# Design review: a helical minibinder for a Sparus aurata V-set domain

The starting design was a 67-residue, three-helix minibinder set against an immunoglobulin V-set domain-containing protein from Sparus aurata. All structures and binding effects described here were computed rather than measured.

Target sequence: LTALIHELFLPLGVGCEELSPDKNEESSLEDSTVTLSYTYSKQADSNDHFFWYQQYPGKPPEFLLYISGLNVTRPAESLKSDTKFSTKLSEEKRGVILQISSAAVTDSVVYYCAVSDFNSHDTENQIR

Starting binder sequence: SPMGPRGMLEAIKRMKKLLQYMKNNLSIEEMKEALEEVKEEAEKAEMMIDFEIFEDMVNYAIKKMEQ

Folding the sequences together gives this model.
């Protein structure tokens, strides 16, 4: 038990990863709410974990929000008091939604939805 | 943050491994005690988002086991 708890917090992975984003065609207007969505291949369940990232040009992706297939959400520590970003599951849990309130030109950057499930067969195909 | 998307996916894999061990070897009360130990390690590592995610996973497993 103690060894597995310690393993959980060992340093993870590489510090620089490149992801291919899924782009949604959304009009971004200043002072409006922008909605981005990721379409999941199945109905999300307790084994599914989704991570929204934001990436400015020339910088590494930054974690924004987590949401589980049970619709439980957790923001990045820096965003706990921030209402700019929110996430939810779509109807029937077949999509994952990111909402950006009061969108500005500075929000016109790349957004990713990274996906993990319980099936133990990890592939880079789960990262979007 | 040092954790990119691949790092978060690896963290989920480690959480699932630990959860499976807990389900196979611990009582519900022992699982709750183990969560406090995980919380302490997460505080030391400054990885509280990871603990919150894992806590959600464990609590759901306990709920299913009590049904």
């Amino acid at each position: 038990l103690t060894a597995l708890i310690h393993e959980l917090f060992l340093p993870l992975g590489v510090g620089c990863e490149e992801l291919s984003p899924d782009k949604n065609e959304e009009s971004s207007l200043e002072d409006s709410t922008v909605t981005l969505s990721y379409t999941y291949s199945k109905q999300a369940d307790s084994n599914d974990h989704f991570f929204w990232y934001q990436q400015y040009p020339g910088k590494p992706p930054e974690f924004l929000l987590y949401i589980s297939g049970l619709n439980v959400t957790r923001p990045a520590e820096s965003l706990k008091s921030d209402t700019k970003f929110s996430t939810k599951l779509s109807e029937e849990k077949r999509g994952v939604i990111l909402q950006i309130s009061s969108a500005a030109v500075t929000d016109s950057v790349v957004y990713y939805c990274a996906v993990s499930d319980f099936n133990s067969h990890d592939t880079e195909n789960q990262i979007r | 943050s040092p954790m990119g998307p691949r790092g978060m996916l690896e963290a989920i894999k480690r959480m699932k491994k630990l959860l499976q061990y807990m389900k196979n070897n611990l009582s519900i009360e022992e699982m709750k005690e183990a969560l406090e130990e995980v919380k302490e390690e997460a505080e030391k590592a400054e990885m509280m988002i990871d603990f919150e995610i894992f806590e959600d996973m464990v609590n759901y497993a306990i709920k299913k086991m009590e049904q």

The binder's first helix lay across the target's strands near Phe51 and Tyr53, then ran alongside its N-terminal helix. Binder helix 2 met that same target helix and the adjoining Phe9. Binder helix 3 covered target Phe63 and Tyr66 and formed salt bridges with target Arg74 and Lys80. All changes below were made to the binder.

## Trial 1: I53L

Putting I53L into the binder lowered its predicted affinity. Binder Ile53 had rested against target Phe51 and Tyr66, but the variant could not be placed reliably. Leucine is equally hydrophobic and branches farther from the backbone, so this aromatic patch probably depends on shape. The starting design remained the running best.

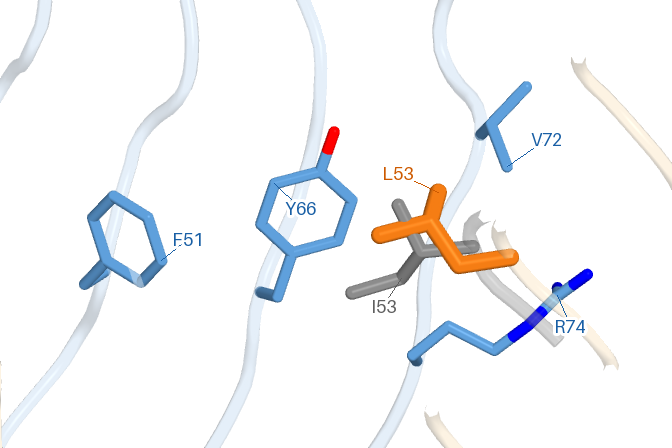
I53L near target Phe51 and Tyr66, with the old side chain gray, the new one orange and target residues blue. Each close-up shows one of several predicted models, with close polar atoms joined by dashes; the text follows the consensus of the predictions, so the two can differ.

## Trial 2: R6T + K16H + I49S

The R6T + K16H + I49S form was predicted to perform worse than the running best, and its position was uncertain. Binder Arg6 had formed a salt bridge with target Glu17, Lys16 had met target Asn47 and Phe118, and Ile49 had covered target Phe63 and Arg74. Lost charge, reach or hydrophobic surface could each be responsible.

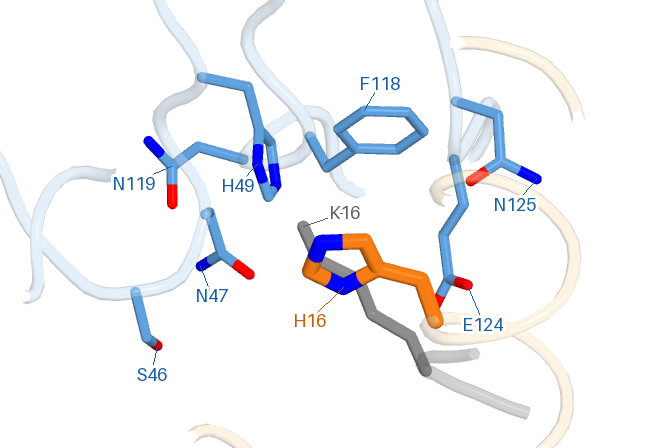
K16H near target Asn47 and Phe118.

## Trial 3: G7N

The computed effect of G7N on binding was neutral. Binder Gly7 had only grazed target Leu12, and asparagine also brushed target Gly15 and Glu17. Contacts elsewhere shifted both ways, suggesting room for a side chain with little net benefit. The change was not kept.

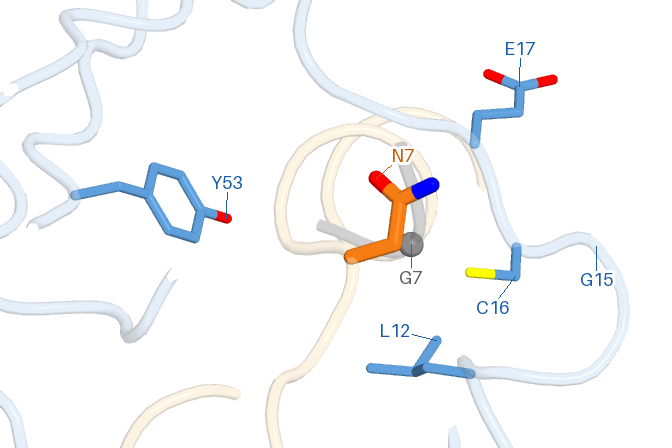
G7N near target Leu12, Gly15 and Glu17.

## Trial 4: P2S + P5V + K13R

Once P2S + P5V + K13R was in the sequence, expected affinity was lower, and no dependable binding position emerged. Binder Pro2 and Lys13 had lacked lasting contacts, whereas Pro5 had nestled among target Leu19, Tyr53 and Pro61. Losing that compact ring was the likeliest cause, though it was not isolated.

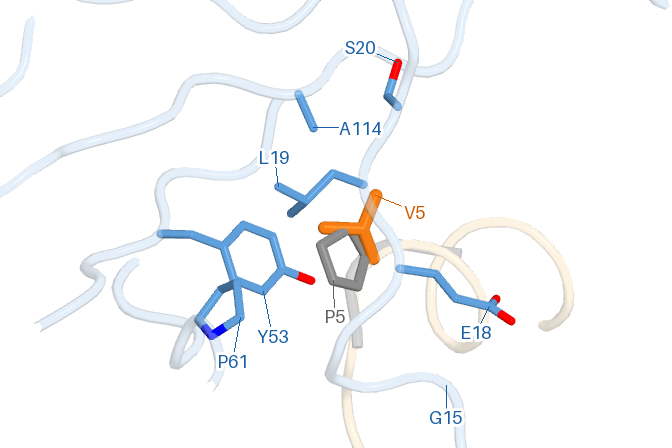
P5V near target Leu19, Tyr53 and Pro61.

## Trial 5: P5E + G7T + I12L

For P5E + G7T + I12L, the prediction was reduced binding, with the complex poorly defined. Glutamate put a charge at binder Pro5's largely nonpolar site, while leucine reshaped a side chain that had met target His49, Phe51 and Ser116. Either could have hurt, and the threonine could not be excluded.

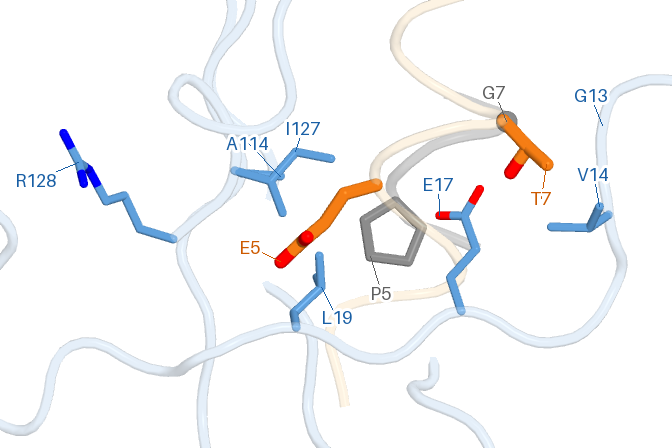
P5E and G7T laid onto the earlier design's pose, near target Glu17, Leu19 and Ile127.

## Trial 6: A42V + Y60L

With A42V + Y60L, modelled affinity fell and the binder's placement became unreliable. Binder Ala42 had sat against target Phe9, where valine may have been too bulky. Binder Tyr60 had reached target Ser46 and Leu70, which the shorter leucine may have missed.

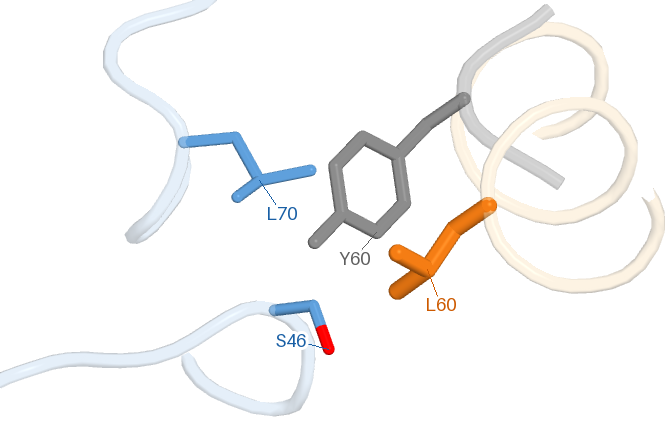
Y60L near target Ser46 and Leu70.

## Trial 7: Y21L + M57N + Y60F

The Y21L + M57N + Y60F form did worse than the running best in the prediction, without a settled complex. It removed the binder's aromatic ring from target Leu1 and Leu4, its methionine from target His49, and its hydroxyl from the side chain beside target Ser46. These losses could not be separated.

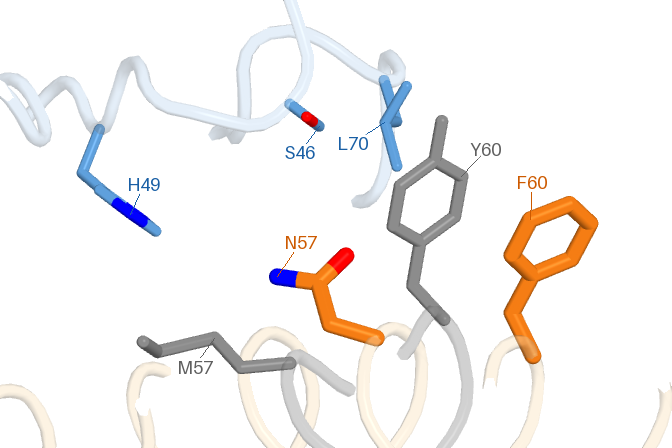
Y60F and M57N laid onto the earlier design's pose, near target Ser46, His49 and Leu70.

## Trial 8: G4S + G7E

The predicted effect of G4S + G7E was neutral. Binder Ser4 retained the hydrogen bond to target Tyr53, plausibly because it used the backbone, and Glu7 leaned more firmly on target Leu12. Binder Met8 gained target Phe63 and Glu41 gained target His6, but the starting design remained the running best.

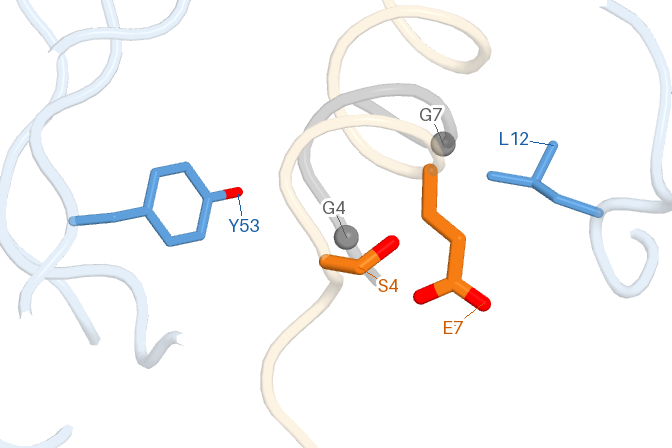
G4S and G7E near target Leu12 and Tyr53.

## Trial 9: A11Y + K13R + Q20K

With A11Y + K13R + Q20K in place, expected affinity was essentially unchanged. Binder Tyr11 engaged target Leu12 more than alanine had, but binder Arg14 lost that leucine, suggesting a trade. Binder positions 13 and 20 stayed clear of the target. Nothing was carried forward.

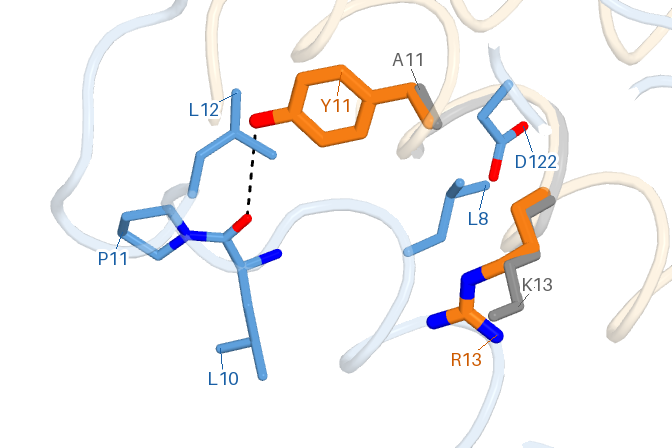
A11Y and K13R near target Leu8, Leu12 and Asp122.

## Trial 10: K17L + M22L

The prediction for K17L + M22L was no real change in binding. Binder position 17 lost its contact with target Leu4 and its salt bridge to target Glu7, while position 22 still only skimmed target Leu1. The salt bridge therefore seemed dispensable. Neither change was kept.

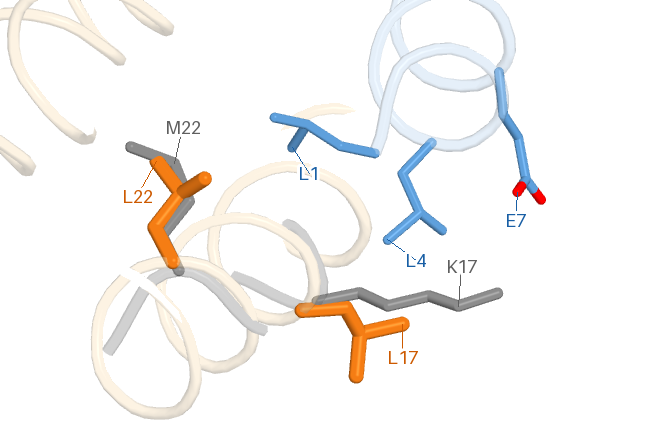
K17L and M22L near target Leu1, Leu4 and Glu7.

## Trial 11: L9I + M57A

Introducing L9I + M57A lowered predicted affinity and left the binder's position unresolved. Binder Leu9 had lain against target Val115 and Ser116, and Met57 against target His49. Isoleucine preserved size, whereas alanine removed most of a side chain, making M57A the more plausible cause.

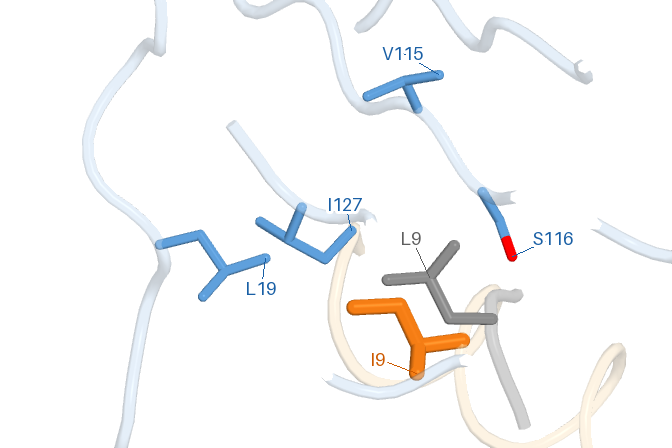
L9I near target Val115 and Ser116.

## Trial 12: P5F + I12Q

The P5F + I12Q form was computed to bind less well than the running best, and could not be positioned with confidence. Phenylalanine may have crowded binder Pro5's site by target Leu19, and glutamine placed a polar group where binder Ile12 had covered target Phe51.

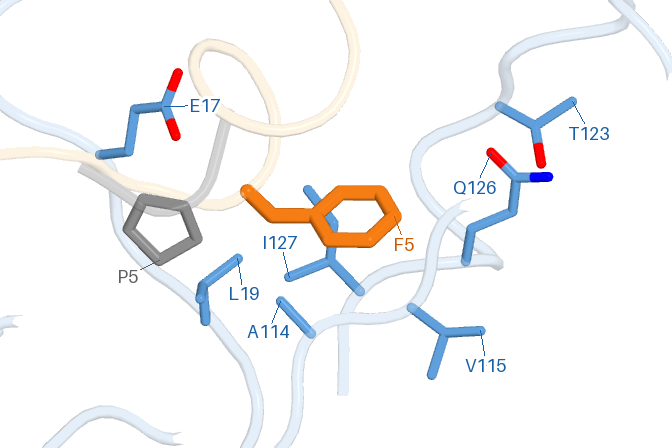
P5F laid onto the earlier design's pose, near target Leu19, Ala114 and Ile127.

## Trial 13: P5H + M47L

The modelled effect of P5H + M47L was detrimental, and the complex was uncertain. Binder Met47 had touched target Phe9, and leucine offered less reach. Still, valine, glutamate, phenylalanine and histidine at binder position 5 had all accompanied losses, suggesting that proline's shape and rigidity suited the start of this helix.

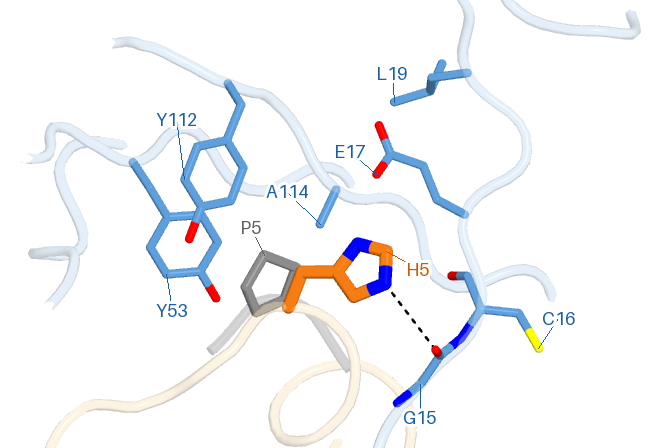
P5H near target Leu19 and Tyr53.

## Trial 14: R14K + Q20N

Once R14K + Q20N was in the sequence, expected affinity stayed level. Binder Lys14 kept arginine's hydrogen bond to the backbone of target Glu7 but lost the one to target Leu10, and Asn20 made no lasting contact. Either long, basic side chain seemed adequate at the end of the target's helix. The starting design was retained.

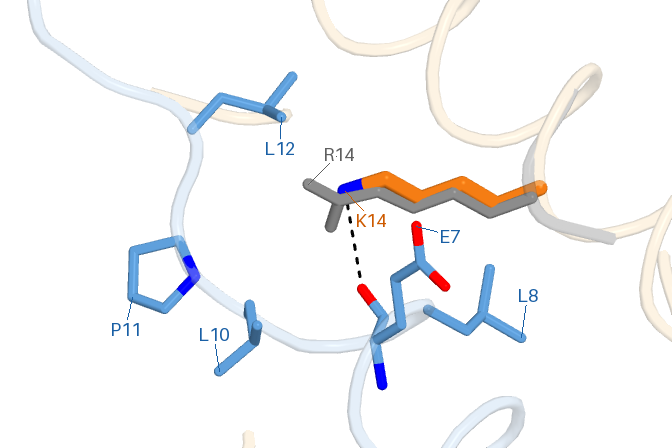
R14K near target Glu7, Leu8 and Leu10.

## Trial 15: G4S + M15Q + D50M

For G4S + M15Q + D50M, the prediction was greatly enhanced binding, and this became the running best. Binder Ser4 kept the backbone bond to target Tyr53, Gln15 kept methionine's contact with target Leu8, and Met50, like aspartate, only grazed target Phe9. Binder Leu18 gained target Leu8, and the new contacts of Met8 and Glu41 seen in trial 8 returned.

These small shifts did not explain the size of the gain. Replacing a charge beside an aromatic patch with a hydrophobic side chain may have helped, but D50M was never isolated.

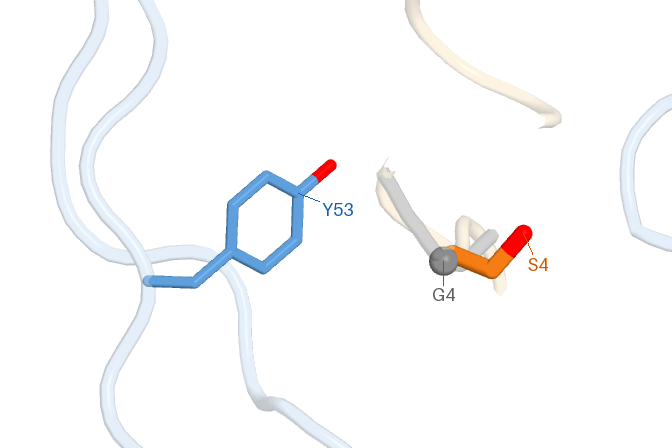
G4S near target Tyr53.

## Trial 16: L9I + A11Q + Q15H

When L9I + A11Q + Q15H went into the binder, predicted affinity held, and the running best stood. Binder Ile9 kept target Val115 and Ser116 but lost Phe51, Ala114 and Asn125, which leucine had reached in this background. Binder Gln11 bonded to the backbone of target Leu8, perhaps compensating, while His15 still touched that leucine. Tolerance of isoleucine here added to the suspicion of M57A in trial 11.

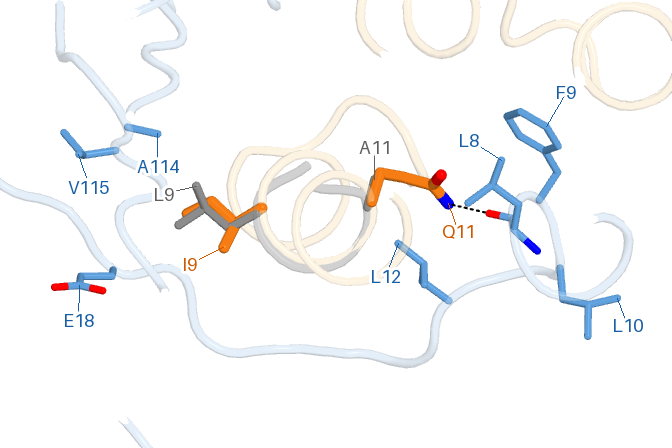
L9I and A11Q near target Leu8, Ala114 and Val115.

## Trial 17: A11T

The A11T form was predicted to outperform the running best, and replaced it. Binder Ala11 had touched target Leu12, whereas threonine met target Phe9. Binder Arg6 picked up target Leu12, Arg14 gained a bond to the backbone of target Leu8, and Lys17 lost its salt bridge. A small branched side chain may have fitted by Phe9 in a way that tyrosine and glutamine had not.

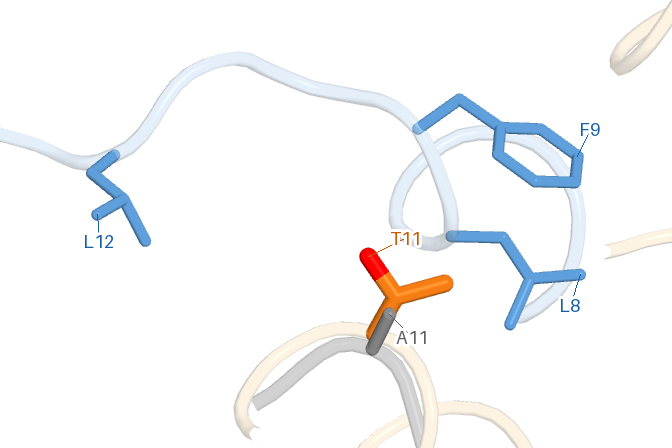
A11T near target Leu8, Phe9 and Leu12.

## Trial 18: M3F + G7N

The computed effect of M3F + G7N was favorable, and both changes were kept. Binder Phe3 preserved the backbone bond to target Tyr53 but lost methionine's contact with target Phe63, while Asn7 only brushed target Leu10 and Leu12. The contacts did not explain the gain. G7N alone had been neutral, which hinted at phenylalanine, although that was in a different background.

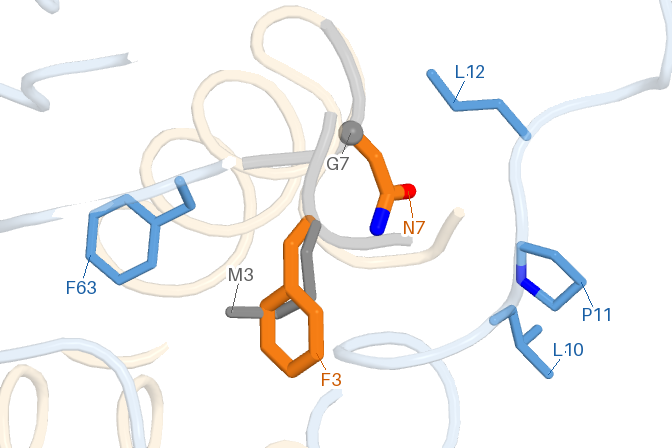
M3F and G7N near target Leu10, Leu12 and Phe63.

## The final design

The best design overall carried M3F + G4S + G7N + A11T + M15Q + D50M. It was predicted to bind far better than the start, with a confidently modelled interface in which binder Met50 now lay against both target Phe9 and Phe51.

Final binder sequence: SPFSPRNMLETIKRQKKLLQYMKNNLSIEEMKEALEEVKEEAEKAEMMIMFEIFEDMVNYAIKKMEQ

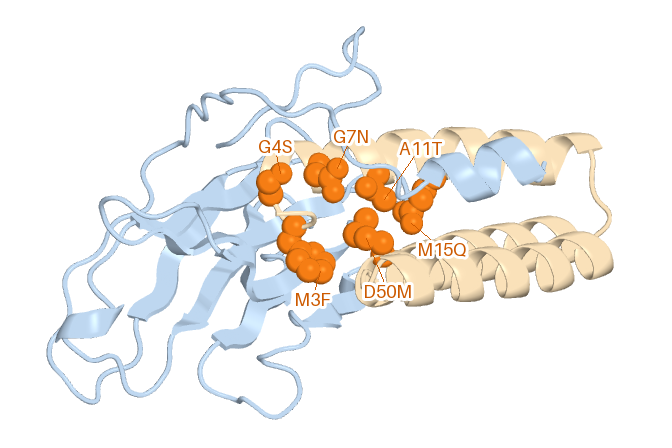
The final complex, with the target pale blue, the binder pale orange and side chains that differ from the start as orange spheres.

## What this target wants from a binder

The predictions favored close-fitting, mostly nonpolar cover for two regions. On the target's strands, binder Pro5 sat by Tyr53, while Met8, Leu9, Ile12 and Ile53 covered Phe51, and Met57 met His49. Around the target's N-terminal helix, binder Leu18, Tyr21 and Val38 covered its aliphatic residues, while Thr11, Ala42, Met47 and Met50 surrounded target Phe9. The clearest single-change evidence supported isoleucine over leucine at binder position 53 and threonine over alanine at 11.

The favored design also kept salt bridges from binder Arg6, Glu52 and Asp56 to target Glu17, Arg74 and Lys80, respectively, and a basic residue at binder position 14 facing the target's backbone. Binder positions 13, 17, 20 and 22 appeared tolerant.

The predictions argued against replacing binder Pro5, Ile12, Met57 or Tyr60, and possibly against an acid at position 50, though all of that evidence came from combined changes. Added contacts alone were a poor guide to predicted affinity.